The target is an SCP2 domain-containing protein from Actinomycetes.

Target sequence: MTVGPLFPPERLAALRSGDLADVRAALAGLPRAELAAWLATSEGEAVLRTVFERMPERYTGGPMDGQQTARWVVEREPAETLAYDLVLTEDNCEVRRTGTSGEPTVTLTLDAVSFVEMASAAAQGMDLLLQGRLQIQGDVHLAVRMESLFGLAAPGEPG

Starting binder sequence: QRMTIKEKLREILRENFRNPDDVDKEDIKEVIRRLPKDFGDPYVKYLEVLVDKYGFKAFLEALQ

Predicted complex (target, then binder):
């Protein structure tokens, strides 16, 4: 019984839900290598797409100069990179495939495991940056706000 | 092959301070600015902003 696959139906259903809390709970206990391999499959891709598509539901907002675009680039070797633009205003977030919103204000690039670790509060963006797992290009001030804007539970508490 | 940003910052910090109790925020920003240009130039501004956001003590702990 306990030797079964790491992705029993209940865990898969939670991952497919796209609810960040359910996804975080479903990721608990998965070894990182197994998570990386799964996130490179079409099933893992669908979960990543769903997580992004539900980001507007988690957007808390905050002071912002007009409209800003945060481009997220999620690397999944050997699978194709997944990229989304989050289009942000003070009180609204829209999710679009990359390239439909013009030049981004900031681009954040990281592997899929690092992305889900941030979403599950298992890793902070600062730690990922220092380890070379997160790359930021563009407006760094917007980049450091991403965790607080989406309630991604930064342990240091946005301040 | 190449040191991470974390490892390089730890090296610079050790070379310039022997007692961590003597390190303040401006000291940490100076350590960040000493990153070799071909290694850390794209990240200097980002790291300084992170120090301001999370505080220098949290940054020092992240370098452990």
């Amino acid at each position: 019984m306990t030797v079964g696959p790491l992705f029993p139906p209940e865990r898969l259903a939670a991952l497919r839900s796209g609810d960040l809390a359910d996804v975080r709970a479903a990721l608990a206990g998965l070894p990182r290598a197994e998570l990386a391999a799964w996130l490179a499959t079409s099933e893992g891709e669908a979960v990543l797409r769903t997580v992004f598509e539900r980001m507007p539901e988690r957007y808390t907002g905050g002071p912002m100069d007009g409209q800003q675009t945060a481009r997220w680039v999620v690397e999944r070797e050997p699978a194709e990179t997944l990229a989304y633009d989050l289009v942000l205003t003070e009180d609204n977030c829209e999710v679009r495939r990359t390239g439909t919103s013009g030049e981004p204000t900031v681009t954040l690039t990281l592997d899929a495991v690092s992305f889900v670790e941030m979403a599950s509060a298992a890793a902070q963006g600062m730690d990922l940056l220092l380890q070379g797992r997160l790359q930021i290009q563009g407006d760094v001030h917007l980049a450091v706000r991403m965790e607080s804007l989406f309630g991604l539970a930064a342990p240091g508490e946005p301040g | 092959q190449r040191m991470t940003i974390k490892e390089k910052l730890r090296e610079i910090l050790r070379e310039n301070f022997r007692n961590p109790d003597d390190v303040d925020k401006e000291d940490i920003k100076e350590v960040i600015r000493r990153l070799p240009k071909d290694f850390g130039d794209p990240y200097v501004k980002y790291l300084e902003v992170l120090v301001d956001k999370y505080g220098f003590k949290a940054f020092l702990e992240a370098l452990q």

All structures and effects described here come from a structural model, so they are plausible predictions that no measurement has confirmed.

The first mutant is L9→K, in helix 1 of the binder, where the leucine only grazes the target's L130. It is predicted to bind worse than the starting design, which remains the baseline. The model cannot place the mutant reliably on the target. With so little direct contact, L9 may matter mainly for the binder's own packing, which a charged side chain could disturb.

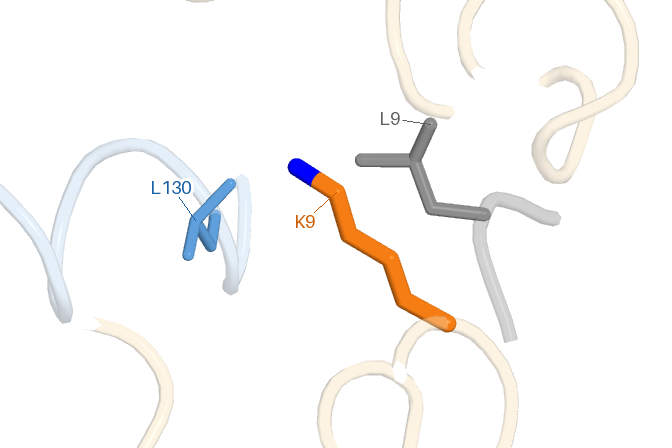
The L9→K edit beside target L130, with the old side chain in gray, the new one in orange and the target in blue. Throughout, dashed lines are the polar contacts of just the one model drawn; the text goes by what most predictions agree on, which may be fewer bonds.

K53→N changes a lysine in binder helix 3 that lies against target V144 and hydrogen bonds to its backbone. Predicted binding is essentially unchanged, and the baseline keeps its lysine. The shorter asparagine still touches V144 but loses the hydrogen bond, which suggests that this bond contributes little.

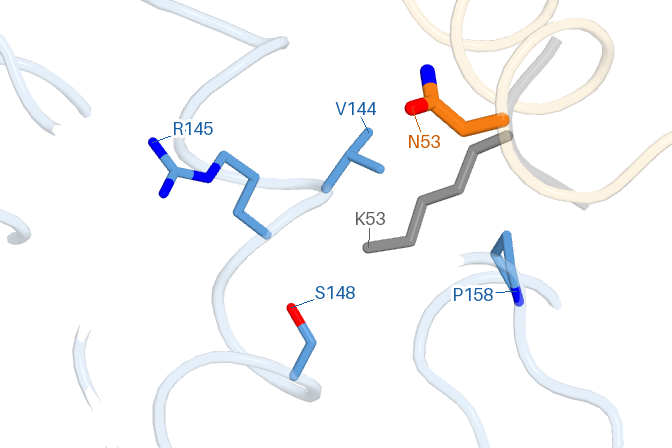
The K53→N edit with target V144, R145, S148 and P158.

L47→H replaces a helix 3 leucine that rests on the target's L129. The mutant is predicted to bind worse and is set aside. Its position on the target is uncertain, so no new contacts can be read. A polar, flat imidazole is probably a poor substitute for an aliphatic side chain against a target leucine.

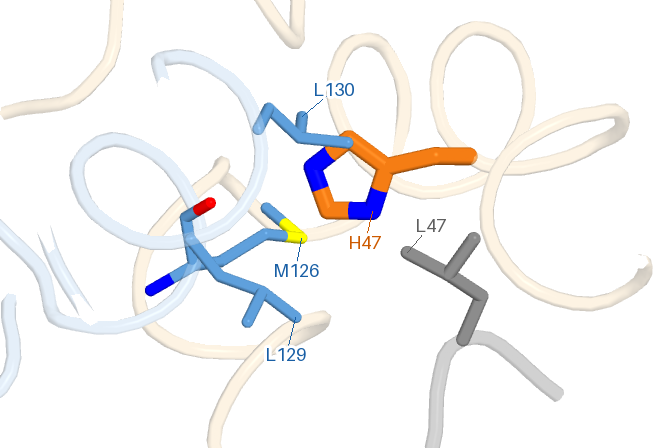
The L47→H edit, laid onto the earlier design's pose, with target M126, L129 and L130.

Y46→F removes the hydroxyl from a helix 3 tyrosine that sits against target I136 and V140. Predicted binding is reduced, so Y46 stays. No dependable arrangement of the complex emerges. The tyrosine's contacts do not explain this: they are hydrophobic ones that phenylalanine could in principle keep.

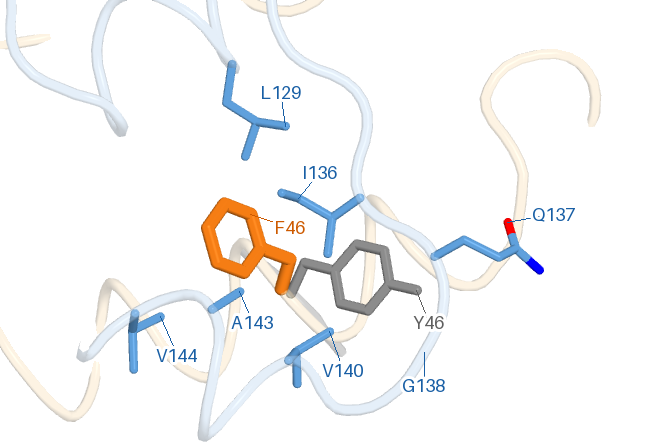
The Y46→F edit among target residues including L129, I136, V140 and V144.

One turn along the same helix, L50→E alters a leucine that touches both M126 and V144 of the target. This mutant is predicted to bind worse than the baseline and is dropped. The model gives it no settled binding mode. A carboxylate between those nonpolar side chains would likely give up water without gaining a partner for its charge.

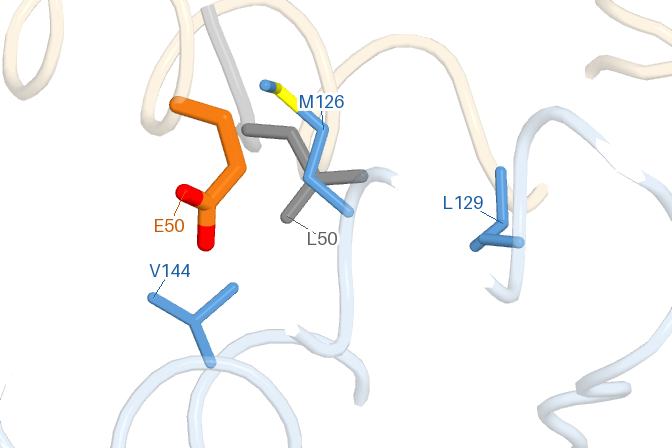
The L50→E edit with target M126, L129 and V144.

L9→M returns to the helix 1 leucine that brushes target L130. Predicted binding is reduced, and the baseline holds. As with lysine, the placement is unreliable. Methionine is hydrophobic, so charge alone cannot account for both results; the branched shape of leucine may be what supports this part of the binder.

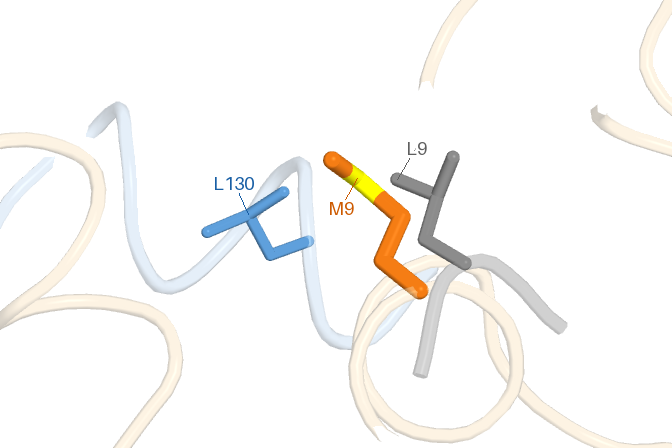
The L9→M edit near target L130.

K6→I edits a helix 1 lysine that leans on target L130 and shares a backbone-to-backbone hydrogen bond with it. The mutant is predicted to bind worse and is not kept. It finds no well-defined position on the target. Isoleucine has the backbone atoms needed for the same bond, but its β-branched side chain might hinder the close approach.

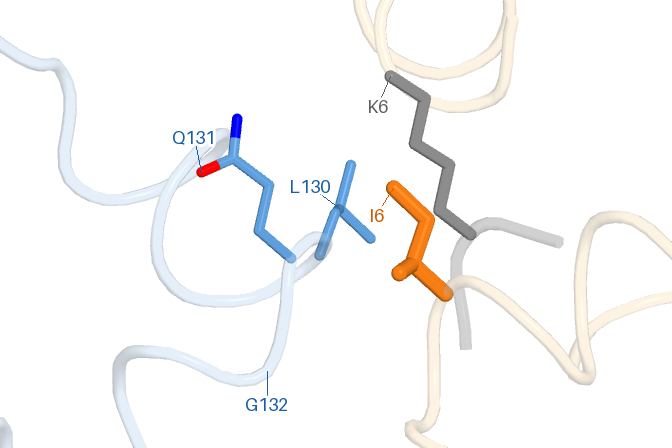
The K6→I edit with target L130, Q131 and G132.

The next mutant combines L9→E with Y46→M. In the baseline, L9 lightly touches target L130, and Y46 lies on target I136 and V140. Predicted binding is reduced, so neither edit is carried forward. The modelled complex is too uncertain to supply contacts, and the two effects cannot be separated. Other single edits at both positions have already lowered predicted binding, so either could be responsible.

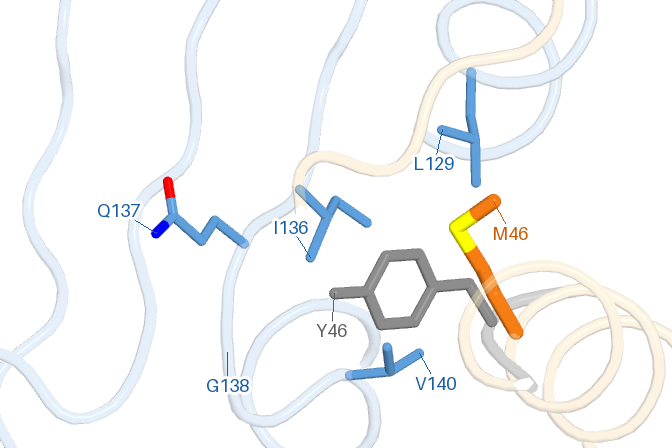
The Y46→M edit of the double mutant, with target L129, I136, Q137, G138 and V140.

K6→E reverses the charge of the lysine whose backbone bonds to target L130 and whose side chain lies near it. The result is a design predicted to bind worse, and K6 is retained. Again the model cannot settle on a docking position. Since a hydrophobic and an acidic replacement both lose ground, lysine's long, flexible chain, its positive charge, or both may be useful here.

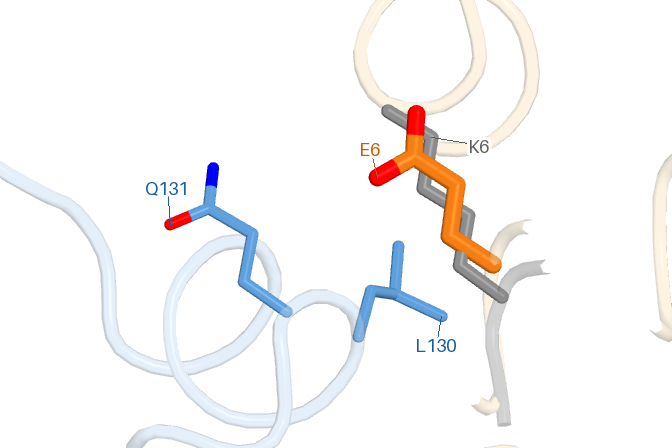
The K6→E edit with target L130 and Q131.

V49→A and K53→R are made together on helix 3. V49 contacts target V140, H141 and V144, while K53 touches V144 and hydrogen bonds to its backbone. This mutant is predicted to bind far better, and it becomes the baseline with both edits.

A49 only skims target H141 and V144, and R53 moves against target R145 despite their like charges. Binder Y54 now makes a hydrogen bond to the V144 backbone and reaches target A154. Binder L47 gains target L130, while binder F59 loses it. The smaller residue at 49 may let helix 3 settle differently, and arginines can stack against each other, but neither edit can be credited alone.

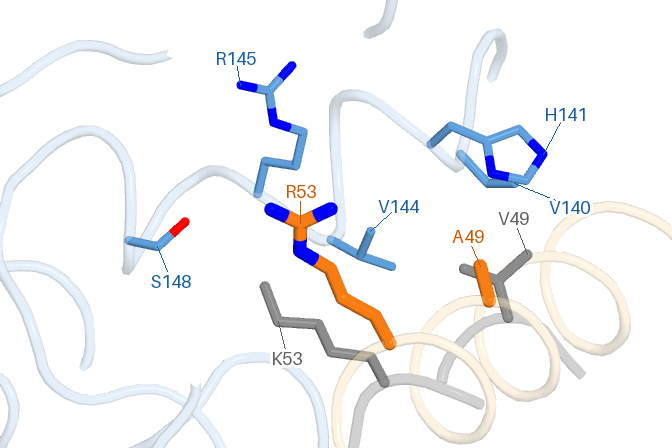
The V49→A and K53→R edits with target V140, H141, V144, R145 and S148.

L47→F and A49→Y put aromatic rings at two helix 3 positions. In the baseline, L47 sits against target L129 and L130, and A49 has only faint contact with target H141 and V144. Predicted binding is sharply reduced, and both edits are discarded. No trustworthy pose is found. The added bulk may hold the helix away from the target, though either ring or both could be the cause.

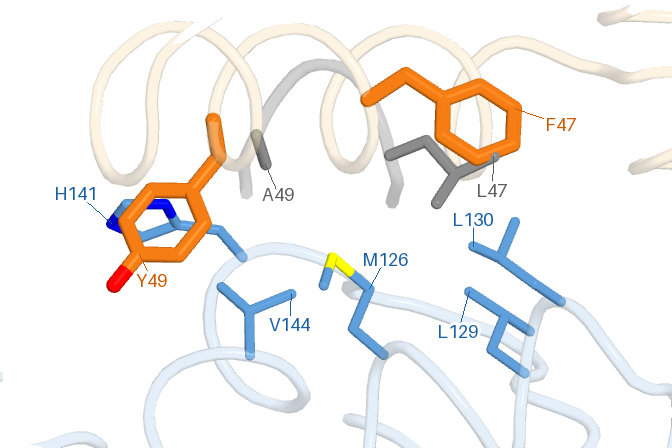
The L47→F and A49→Y edits with target M126, L129, L130, H141 and V144.

P42→Y replaces a proline at the beginning of helix 3 that just reaches target I136 and V140. Predicted binding is improved, and this mutant is the new baseline. The tyrosine lies across I136, Q137, G138 and V140 of the target. Its broad ring probably helps by covering surface that the compact proline leaves open, extending the interface along the target's strand.

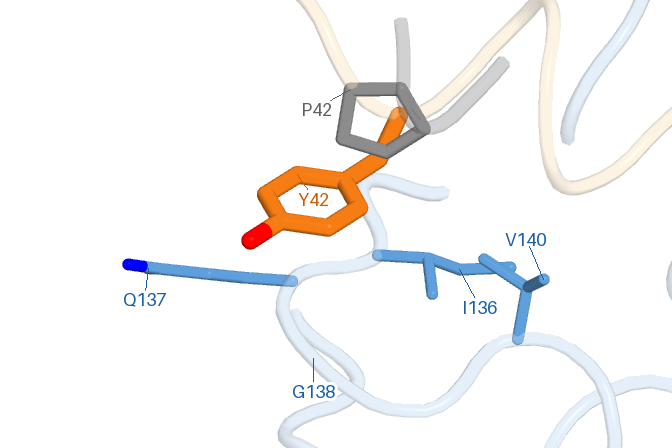
The P42→Y edit with target I136, Q137, G138 and V140.

In binder helix 4, A62→I enlarges an alanine that touches target M126. The mutant is predicted to bind worse, so the alanine stays. I62 keeps M126 and adds target D127, and contacts shift elsewhere. Binder K6 forms a salt bridge with D127, binder Y54 hydrogen bonds to target S148, and binder L50 trades target V144 for P155. Binder L63 loses target L130. The larger side chain may push helix 4 out of a close fit, at a cost the new polar contacts do not repay.

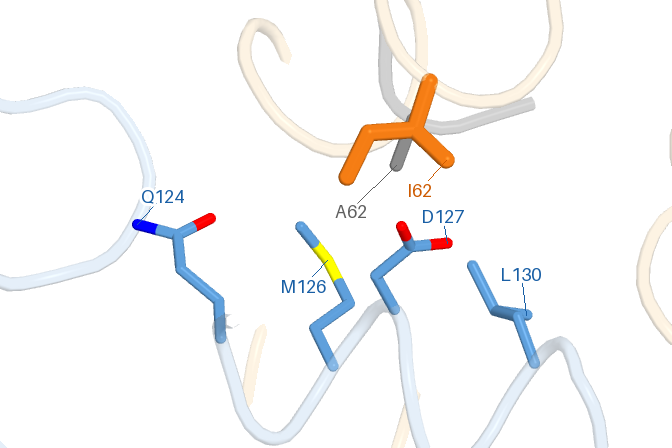
The A62→I edit with target Q124, M126, D127 and L130.

Y46→A is paired with Q64→K. By now Y46 touches target L129, I136, V140, A143 and V144, whereas Q64, at the binder's C terminus, has no lasting contact. Predicted binding is about the same, and the baseline is left as it is.

A46 retains only V140, and K64 stays clear of the target. Binder Y43 gains a hydrogen bond to the backbone of target L134, and binder R53 gains one to target S148, while binder L47 loses target L129. These bonds, or the nearby Y42, may compensate for the missing ring. Although Y46→F lowers predicted binding in the starting design, tyrosine appears dispensable in this setting.

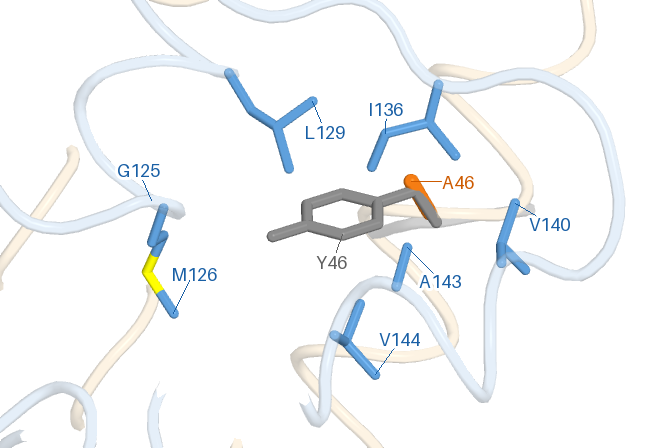
The Y46→A edit of the double mutant, with target residues including L129, I136, V140, A143 and V144.

L35→I changes a binder loop residue that makes no steady contact with the target. This mutant is predicted to bind better and takes over as the baseline. I35 does not engage the target either. Binder Y42, however, shifts from target Q137 and G138 to L129 and Q135, and binder L50 moves from target V144 to P155. The effect is presumably indirect, perhaps through altered packing in the loop leading into helix 3.

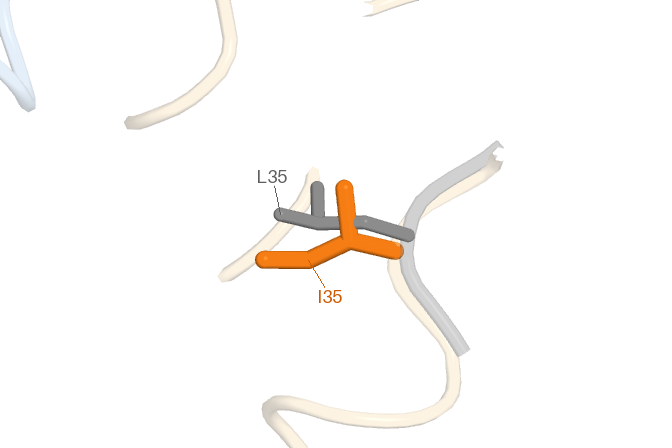
The L35→I edit, with no target residue close enough to be drawn.

A58→T edits a helix 4 alanine that rests against P155 in a target loop. Predicted binding is greatly reduced, and the edit is rejected. T58 still touches P155, but binder L50 no longer does. Binder Y42 loses target L129, and binder L47 loses target L130. New contacts of binder T4 with target Q131, and of binder L50 and R53 with target V144, do not make up the difference. Threonine is larger, polar and less favorable in a helix, so it may upset a snug fit against the proline.

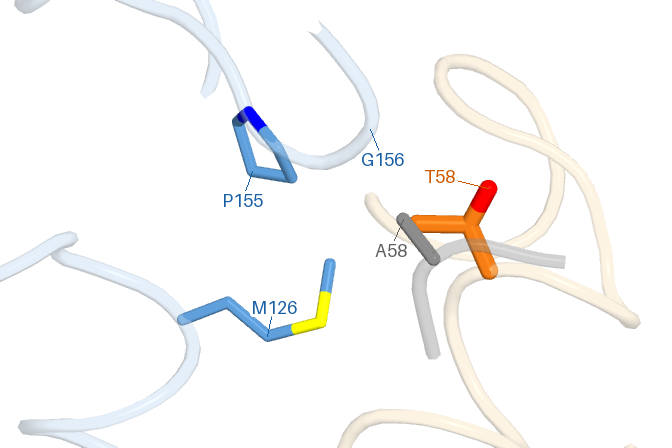
The A58→T edit with target M126, P155 and G156.

L50→Y puts a ring in place of the helix 3 leucine, which now contacts target M126 and P155. Predicted binding shows no real change, so the baseline keeps L50. Y50 holds both contacts and adds target V144, while binder L47 moves from target L130 to M126 and binder A49 meets target H141. Binder Y54 loses target A154, and binder A58 loses P155. Gains and losses seem to cancel. Taken with L50→E, this suggests the site tolerates a larger, mostly nonpolar side chain more readily than a negative charge.

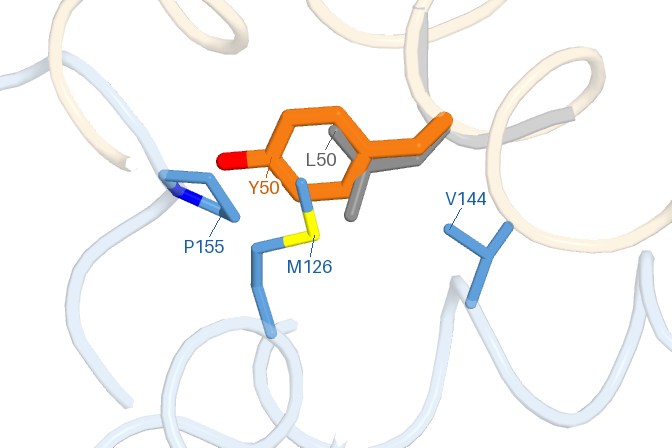
The L50→Y edit with target M126, V144 and P155.

The best design overall carries L35→I, P42→Y, V49→A and K53→R. It is predicted to bind far better than the starting design, and its interface is modelled with confidence.

Final binder sequence: QRMTIKEKLREILRENFRNPDDVDKEDIKEVIRRIPKDFGDYYVKYLEALVDRYGFKAFLEALQ

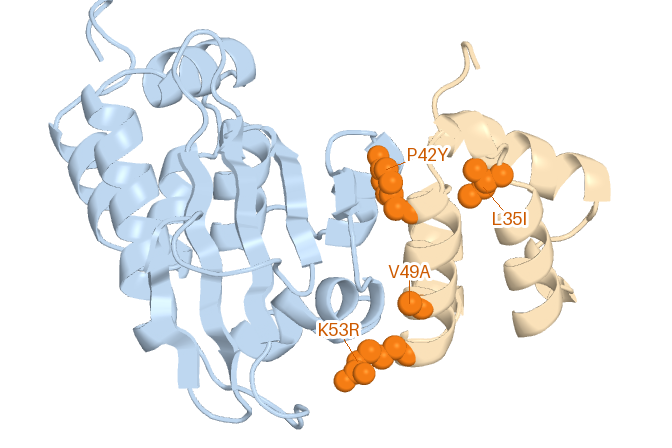
The whole final complex, with the target in pale blue, the binder in pale orange and the side chains that differ from the start as orange spheres.

The predictions favor a binder that covers the target's largely hydrophobic surface around M126, L129, L130, I136, V140, V144 and P155. Binder helix 3 carries much of the interface. It does best with tyrosine at 42 against target L129, Q135 and I136, leucine at 47 against L129 and L130, and leucine or tyrosine at 50 against M126 and P155. Binder Y54 adds a hydrogen bond to the backbone of target V144. Binder Y46 makes broad contact, though its importance seems to depend on context. Alanine at 49 and arginine at 53 are favored as a pair.

On the flanks, binder I5, K6 and L63 meet target L130, and binder F59 meets target M126. The predictions favor keeping K6 and L9, using isoleucine at 35, and leaving small alanines at 58 and 62, opposite target P155 and M126. They disfavor a negative charge at 6 or 50, histidine at 47, aromatic rings at 47 and 49 together, and β-branched replacements for those helix 4 alanines. Added bulk is predicted to help at 42, where there seems to be open surface to cover, and to hurt where the binder already fits closely.